The target is the phosphocarrier protein HPr.

Target sequence: MGVGSVERAITVAATAGLHARPAAEFVRLASAHPGAVEVRAEGRPPVDGASILGLMTLDVDRGETIVVAVDGPEAEALLDRLEAILDPG

Starting minibinder sequence: SRPEEAGRRFLGHLSQILRIIAAAKASGLVSPETVAELEREFEVIGRKAAMSYLAELERIEAEQ

The predicted pose of the binder on its target:
Amino acid sequence: MGVGSVERAITVAATAGLHARPAAEFVRLASAHPGAVEVRAEGRPPVDGASILGLMTLDVDRGETIVVAVDGPEAEALLDRLEAILDPG
Amino acid sequence: SRPEEAGRRFLGHLSQILRIIAAAKASGLVSPETVAELEREFEVIGRKAAMSYLAELERIEAEQ
Repeated sequence: MGVGSVERAITVAATAGLHARPAAEFVRLASAHPGAVEVRAEGRPPVDGASILGLMTLDVDRGETIVVAVDGPEAEALLDRLEAILDPG
Repeated sequence: SRPEEAGRRFLGHLSQILRIIAAAKASGLVSPETVAELEREFEVIGRKAAMSYLAELERIEAEQ
């Protein structure tokens, strides 16, 4: 299977941005994943996707684009689920 | 809902606390060990609060 990370750029469309419920759901999924999940936003240090305080410090609002990097099995499937949280429709 | 709003407000306060910790770290006035301990402790608190908040929202949705 893949050895490196899989990355995806996601534009946050959720009204709450990466705060409140979207952030809690994101952390729940990232925490359950057996590999690393990293979140980056332009001009800010990368954070652990499984860290609720990390995501809050990143301070991503609606309309911003982040890059999510996932290591480990089923990385594409996890990215699909994380994207659905941030861009629900 | 009132529980959803209260949960969101609490998570916002934790974010403000984290910003204060970051400023303390950048200042050099607080030891790196103390900063690391605060970060670990507030991560635990924040995660418990976030999961409780999400569970409560899901309970409300299940009752509708």

Every structure here, and every gain, loss or lack of change, is estimated by computation rather than measured.

## Design 1

Q: The binder's Arg8 rests on target Ala20, its Leu54 nestles among Arg21, Ala24, Glu25 and Arg28, and its Glu58 forms a salt bridge with Arg28. Are arginine 8 to lysine, leucine 54 to alanine and glutamate 58 to glutamine a good or bad idea for binding?

A: A bad idea: predicted binding drops sharply, and no reliable complex emerges. Lost bulk at 54 and lost charge at 58 are both plausible causes. The starting sequence remains the best design so far.

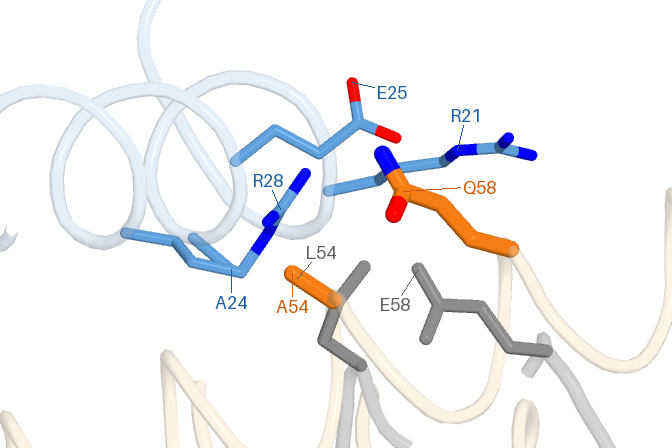
Leucine 54 to alanine and glutamate 58 to glutamine near target Arg21, Ala24, Glu25 and Arg28, with old side chains gray, new ones orange and target residues blue. These views use one predicted model apiece and draw its polar contacts as dashes; the text follows the consensus of the predictions, so the two can differ.

## Design 2

Q: Binder Glu58 pairs with target Arg28. What is the expected effect of glutamate 58 to lysine alone?

A: It is expected to diminish binding and is not kept. Lys58 puts a positive charge beside Arg28, probably turning attraction into repulsion. Binder Ala50 gains contact with target Ala24, but Leu54 loses target Arg21.

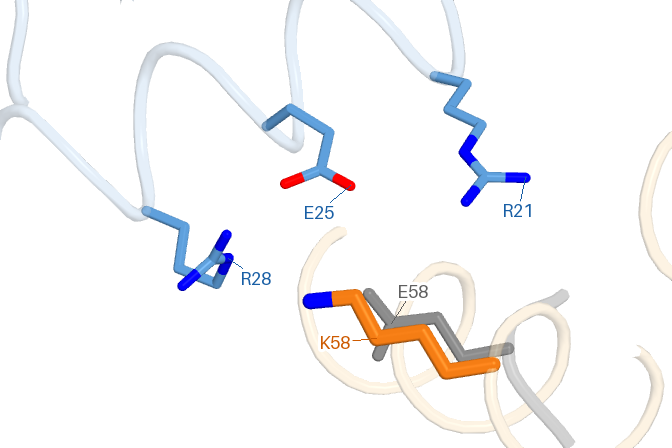
Glutamate 58 to lysine, with target Arg21, Glu25 and Arg28.

## Design 3

Q: Binder Glu43 hydrogen-bonds to target Ser51 and the backbone of Ile52 and Leu53. Arg8 touches target Ala20, and Leu54 lies against the helix bearing Ala24. Do arginine 8 to isoleucine, glutamate 43 to glutamine and leucine 54 to proline compromise recognition?

A: Yes, predicted recognition is severely compromised, with no dependable binding mode, so all are discarded. Proline may distort the binder's second helix, and glutamine may accept hydrogen bonds less well than glutamate, but the effects cannot be separated.

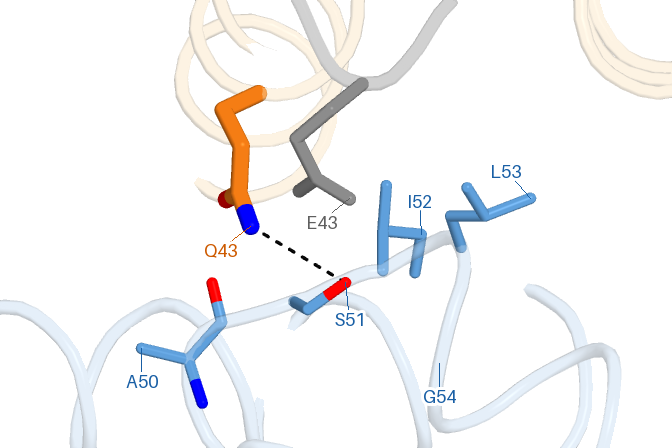
Glutamate 43 to glutamine, with target residues Ala50 through Gly54.

## Design 4

Q: Would glutamate 58 to aspartate, shortening the binder's salt-bridge partner for target Arg28, make the binder better?

A: Probably not; the prediction is worse, and glutamate stays. The bridge survives, but binder Met51, Tyr53 and Leu54 lose contact with target Ala24, Ala20 and Arg21, respectively, despite small additions elsewhere. The shorter reach may shift the helix, suggesting that length matters as well as charge.

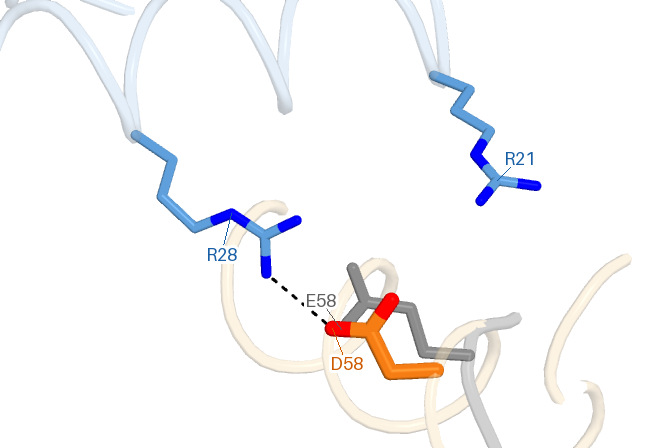
Glutamate 58 to aspartate, with target Arg21 and Arg28.

## Design 5

Q: Binder Glu61 forms a salt bridge with target Arg21. What does glutamate 61 to glutamine do to affinity?

A: It reduces predicted affinity and is dropped. Gln61 only grazes Arg21, and binder Leu54 also loses that arginine. Since glutamine is about the size of glutamate, the missing charge is the likely cause.

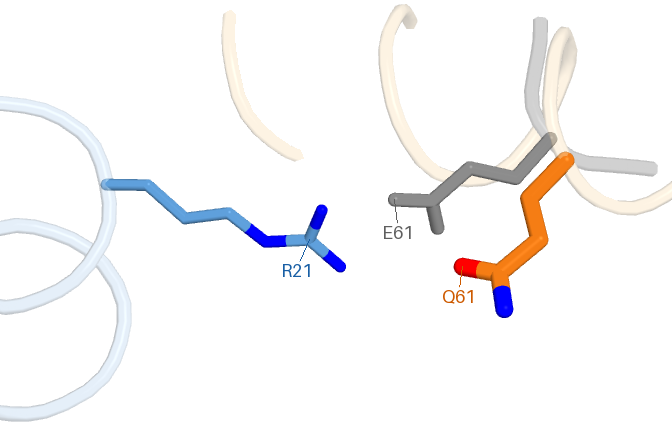
Glutamate 61 to glutamine, with target Arg21.

## Design 6

Q: Binder Phe42, in the second helix, just brushes target Leu53. Is phenylalanine 42 to proline a gain, a loss or a wash?

A: A large predicted loss, so phenylalanine stays. The binder cannot be placed with confidence. So faint a contact hardly explains this; more likely, proline disrupts the helix right beside Glu43 or removes packing within the binder.

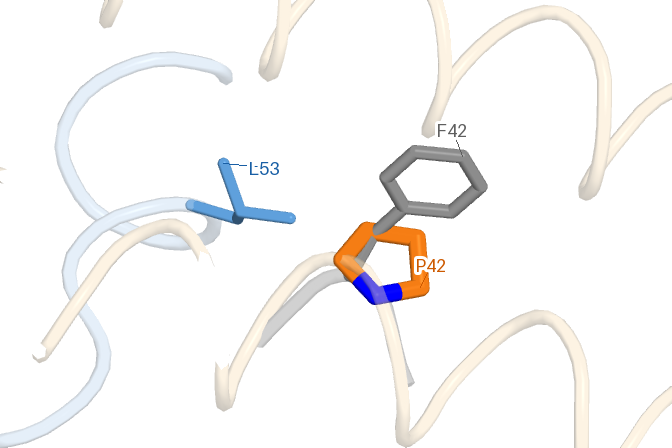
Phenylalanine 42 to proline, with target Leu53.

## Design 7

Q: Binder Arg8 meets target Ala20, Glu43 bonds to the Ser51–Leu53 stretch, and Leu54 covers Ala24 and its neighbors. Are arginine 8 to phenylalanine, glutamate 43 to phenylalanine and leucine 54 to alanine a good idea?

A: No, modelled binding falls steeply, and the set is rejected. No trustworthy complex forms. Removing hydrogen bonds at 43 and bulk at 54 could each hurt, while the role of position 8 is unresolved.

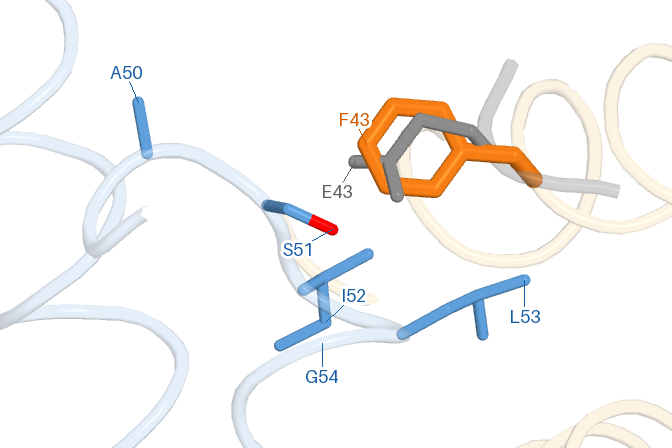
Glutamate 43 to phenylalanine, laid onto the earlier design's pose, with target Ala50 through Gly54.

## Design 8

Q: Binder Glu43 bonds to target Ser51 and the nearby backbone, while Glu58 and Glu61 pair with Arg28 and Arg21. What is expected from glutamate 43 to valine, glutamate 58 to glutamine and glutamate 61 to aspartate?

A: They are expected to diminish binding greatly, and none is kept. The binder finds no convincing position, perhaps because its polar anchors are all altered together: valine cannot hydrogen-bond through its side chain, glutamine is uncharged and aspartate is shorter.

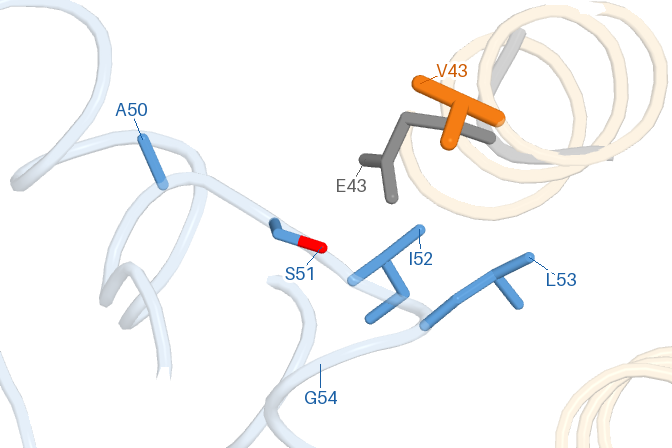
Glutamate 43 to valine, laid onto the earlier design's pose, with target Ala50 through Gly54.

## Design 9

Q: Binder Arg47 hydrogen-bonds to target Ser31, Tyr53 lies on Ala20 and Arg21, and Glu58 pairs with Arg28. Do arginine 47 to histidine, tyrosine 53 to histidine and glutamate 58 to lysine compromise recognition?

A: Yes, heavily, according to the prediction, which gives no reliable arrangement. Lys58 alone costs less, so one or both histidines probably add harm through shorter reach or poorer packing. All are set aside.

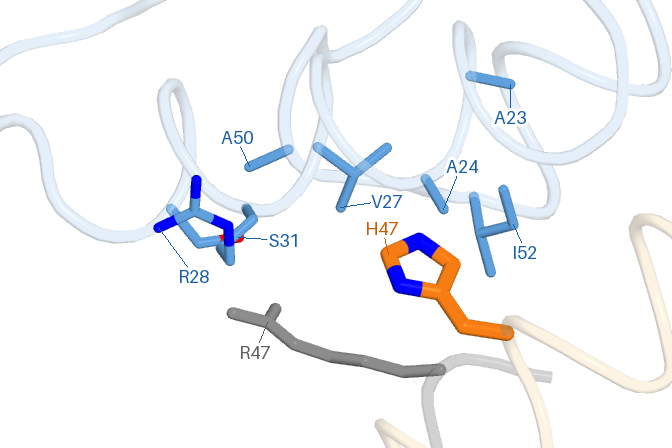
Arginine 47 to histidine, with target residues including Val27, Arg28, Ser31 and Ala50.

## Design 10

Q: Binder Leu18 touches target Leu53, Ala50 sits against Ile52, and Glu58 bridges to Arg28. Would leucine 18 to methionine, alanine 50 to arginine and glutamate 58 to histidine make the binder better?

A: Probably not; it looks far worse, with no credible modelled complex, and is abandoned. A long, charged arginine may not fit against nonpolar Ile52, though the loss of the acid at 58 could also contribute.

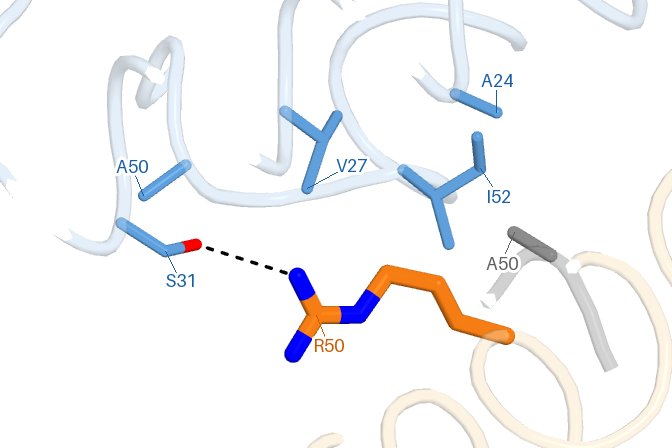
Alanine 50 to arginine, with target Ala24, Val27, Ser31, Ala50 and Ile52.

## Design 11

Q: Binder Leu18 contacts target Leu53, while Leu57 leans on Arg21 and Glu61 pairs with it. What do leucine 18 to tyrosine, leucine 57 to valine and glutamate 61 to isoleucine do to affinity?

A: They reduce predicted affinity and are not retained. Tyr18 and Val57 keep their partners, but Ile61 scarcely reaches Arg21, and binder Tyr53 loses target Ala20. The broken salt bridge is a likely contributor, as in Design 5.

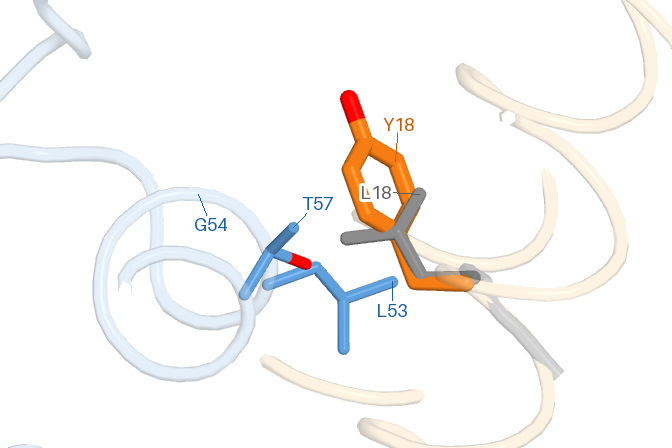
Leucine 18 to tyrosine, with target Leu53, Gly54 and Thr57.

## Design 12

Q: Binder Leu54 fits among target Arg21, Ala24, Glu25 and Arg28. Is leucine 54 to methionine a gain, a loss or a wash?

A: A large computed loss, leaving the binding mode uncertain, so leucine stays. Methionine is also nonpolar, but unbranched and more flexible, which suggests that this site depends on leucine's shape.

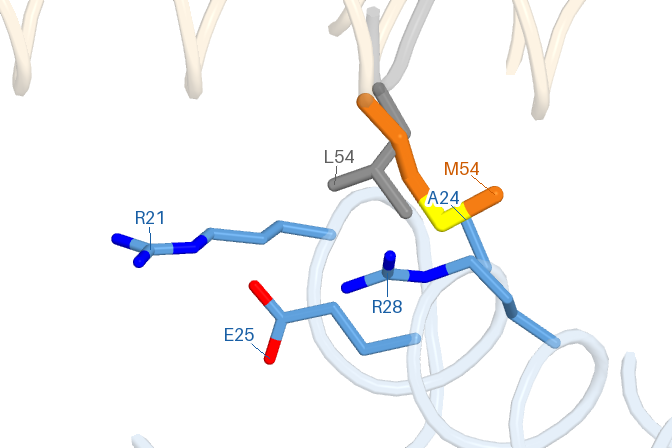
Leucine 54 to methionine, with target Arg21, Ala24, Glu25 and Arg28.

## Design 13

Q: Binder Glu43 hydrogen-bonds to target Ser51 and the Ile52 and Leu53 backbone. Is glutamate 43 to phenylalanine, by itself, a good or bad idea?

A: A bad idea: predicted binding plunges, no dependable complex remains, and the mutation is discarded. Exposed backbone NH groups near the start of a helix suit a carboxylate, and an aromatic ring probably crowds them without replacing those bonds.

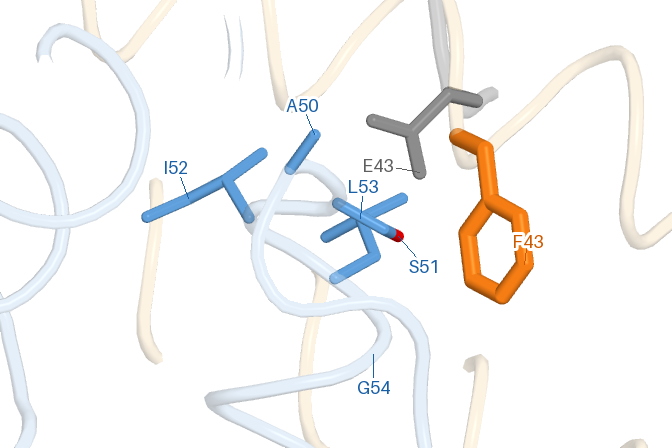
Glutamate 43 to phenylalanine, with target Ala50 through Gly54.

## Design 14

Q: Binder Leu54 covers target Ala24 and the flanking Arg21, Glu25 and Arg28. What is the expected effect of leucine 54 to serine?

A: It is expected to diminish binding greatly, with no well-defined complex. Small, polar serine presumably cannot cover Ala24 or the hydrocarbon stems of its charged neighbors. The starting sequence is still the best design so far.

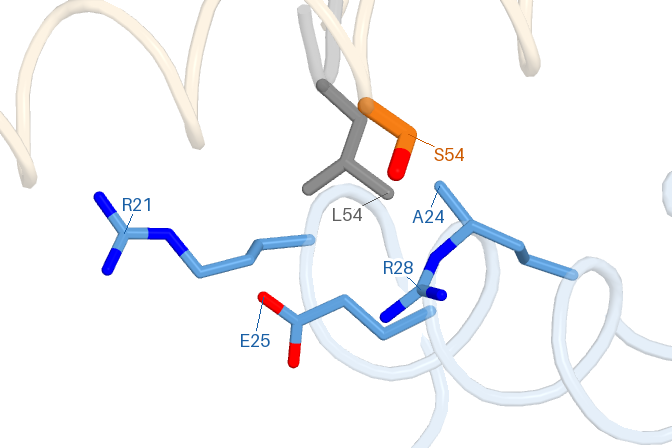
Leucine 54 to serine, with target Arg21, Ala24, Glu25 and Arg28.

## Design 15

Q: Leu18, in the binder's first helix, rests on target Leu53. Does leucine 18 to alanine compromise recognition?

A: No, predicted recognition improves greatly, making this the best design so far. Ala18 touches both Leu53 and Met56. Binder Leu14, Phe42 and Ala50 gain contact with target Ile52, Leu53 and Ala24, respectively, although Leu54 loses Arg21. In this sequence, the smaller side chain may let the helices settle closer to the target's nonpolar patch.

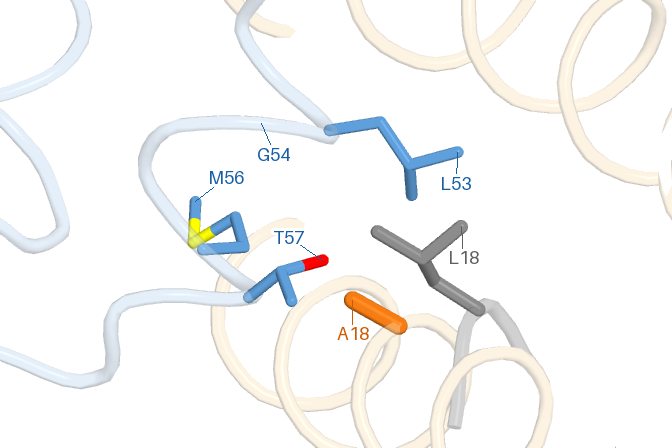
Leucine 18 to alanine, with target Leu53, Gly54, Met56 and Thr57.

## Design 16

Q: With Ala18 in place, binder Leu14 touches target Ile52, and Glu58 and Glu61 pair with Arg28 and Arg21. Would leucine 14 to glutamate, glutamate 58 to aspartate and glutamate 61 to aspartate make the binder better?

A: Probably not; the prediction is far worse and offers no reliable placement. Burying a charge against Ile52 is likely costly, and the shortened acids may add to the damage. The Ala18 design remains the best so far.

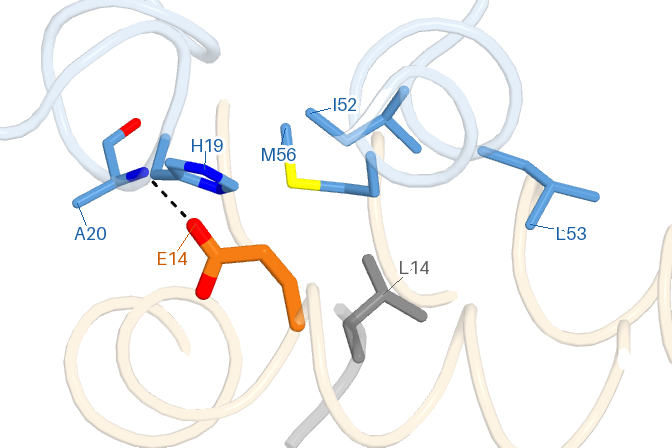
Leucine 14 to glutamate, with target His19, Ala20, Ile52, Leu53 and Met56.

## Design 17

Q: Binder Pro3 and His13 have no steady contact with the target, while Ala18 touches its Leu53 and Met56. What do proline 3 to lysine, histidine 13 to phenylalanine and alanine 18 to leucine do to affinity?

A: They raise predicted affinity, and all are carried forward. Leu18 keeps both partners, Phe13 still makes no lasting contact, and Lys3 lies near the like-charged target Arg21. Binder Phe10 now packs against target Ala20, Ala24 and Ile52. Meanwhile, binder Arg19, Phe42 and Arg47 lose their links to target Asp59, Leu53 and Ser31, respectively.

The mutated residues' own contacts do not explain the gain. The first helix may sit differently, bringing in Phe10 and accommodating leucine at 18, but no single mutation can be credited.

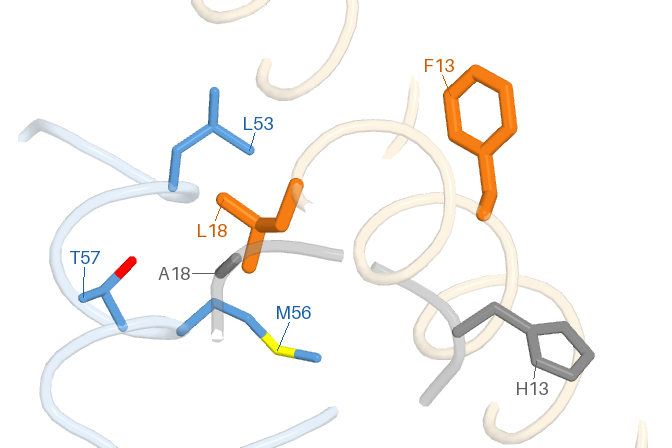
Alanine 18 to leucine and histidine 13 to phenylalanine, with target Leu53, Met56 and Thr57.

## Design 18

Q: In the best design so far, binder Leu54 contacts target Ala24, Glu25 and Arg28. Is leucine 54 to asparagine a gain, a loss or a wash?

A: A large predicted loss, so it is not kept. Asn54 only skims those residues, and binder Glu43, Ala50 and Met51 lose packing against target Leu53, Ile52 and Arg28, respectively. Asparagine is branched but polar; alongside the methionine and serine results, this suggests a need for both leucine's shape and its nonpolar surface.

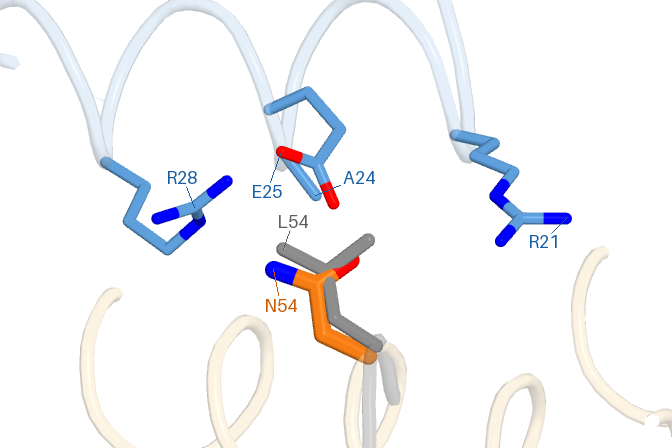
Leucine 54 to asparagine, with target Arg21, Ala24, Glu25 and Arg28.

## What HPr wants from a binder

Design 17 is the best overall, with a confidently modelled interface and far better predicted binding than the start. Because leucine returns at 18, it differs from the start only by Lys3 and Phe13.

Final sequence: SRKEEAGRRFLGFLSQILRIIAAAKASGLVSPETVAELEREFEVIGRKAAMSYLAELERIEAEQ

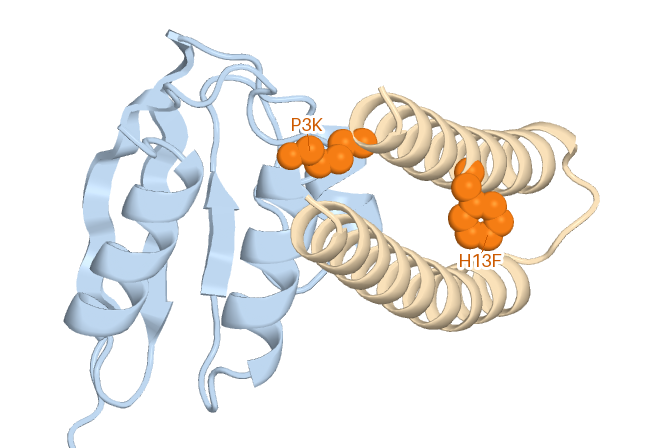
The final complex, with the target pale blue, the binder pale orange and side chains that differ from the start as orange spheres.

The predictions favor leucine at binder position 54, over target Ala24, and glutamate at 43, bonding to target Ser51 and the backbone after it. They also favor glutamates at 58 and 61, facing target Arg28 and Arg21. Charge appears to matter at both, and length at 58 as well.

Nonpolar packing completes the modelled interface. Binder Phe10, Leu11, Leu14, Ile17 and Leu18 cover the target's Ala20, Ile52, Leu53 and Met56, while Ala50, Met51, Tyr53 and Leu57 add contacts from the second helix. Most of these are not tested singly. Position 18 depends on context: alanine is favored in the starting sequence, yet leucine works alongside Lys3 and Phe13.

The predictions argue against replacing Leu54, putting an aromatic ring at 43, reversing or shortening the acid at 58, neutralizing 61, or placing proline within the second helix. Charged residues at 14 or 50, against target Ile52, also look unfavorable, though that evidence comes only from combined mutations.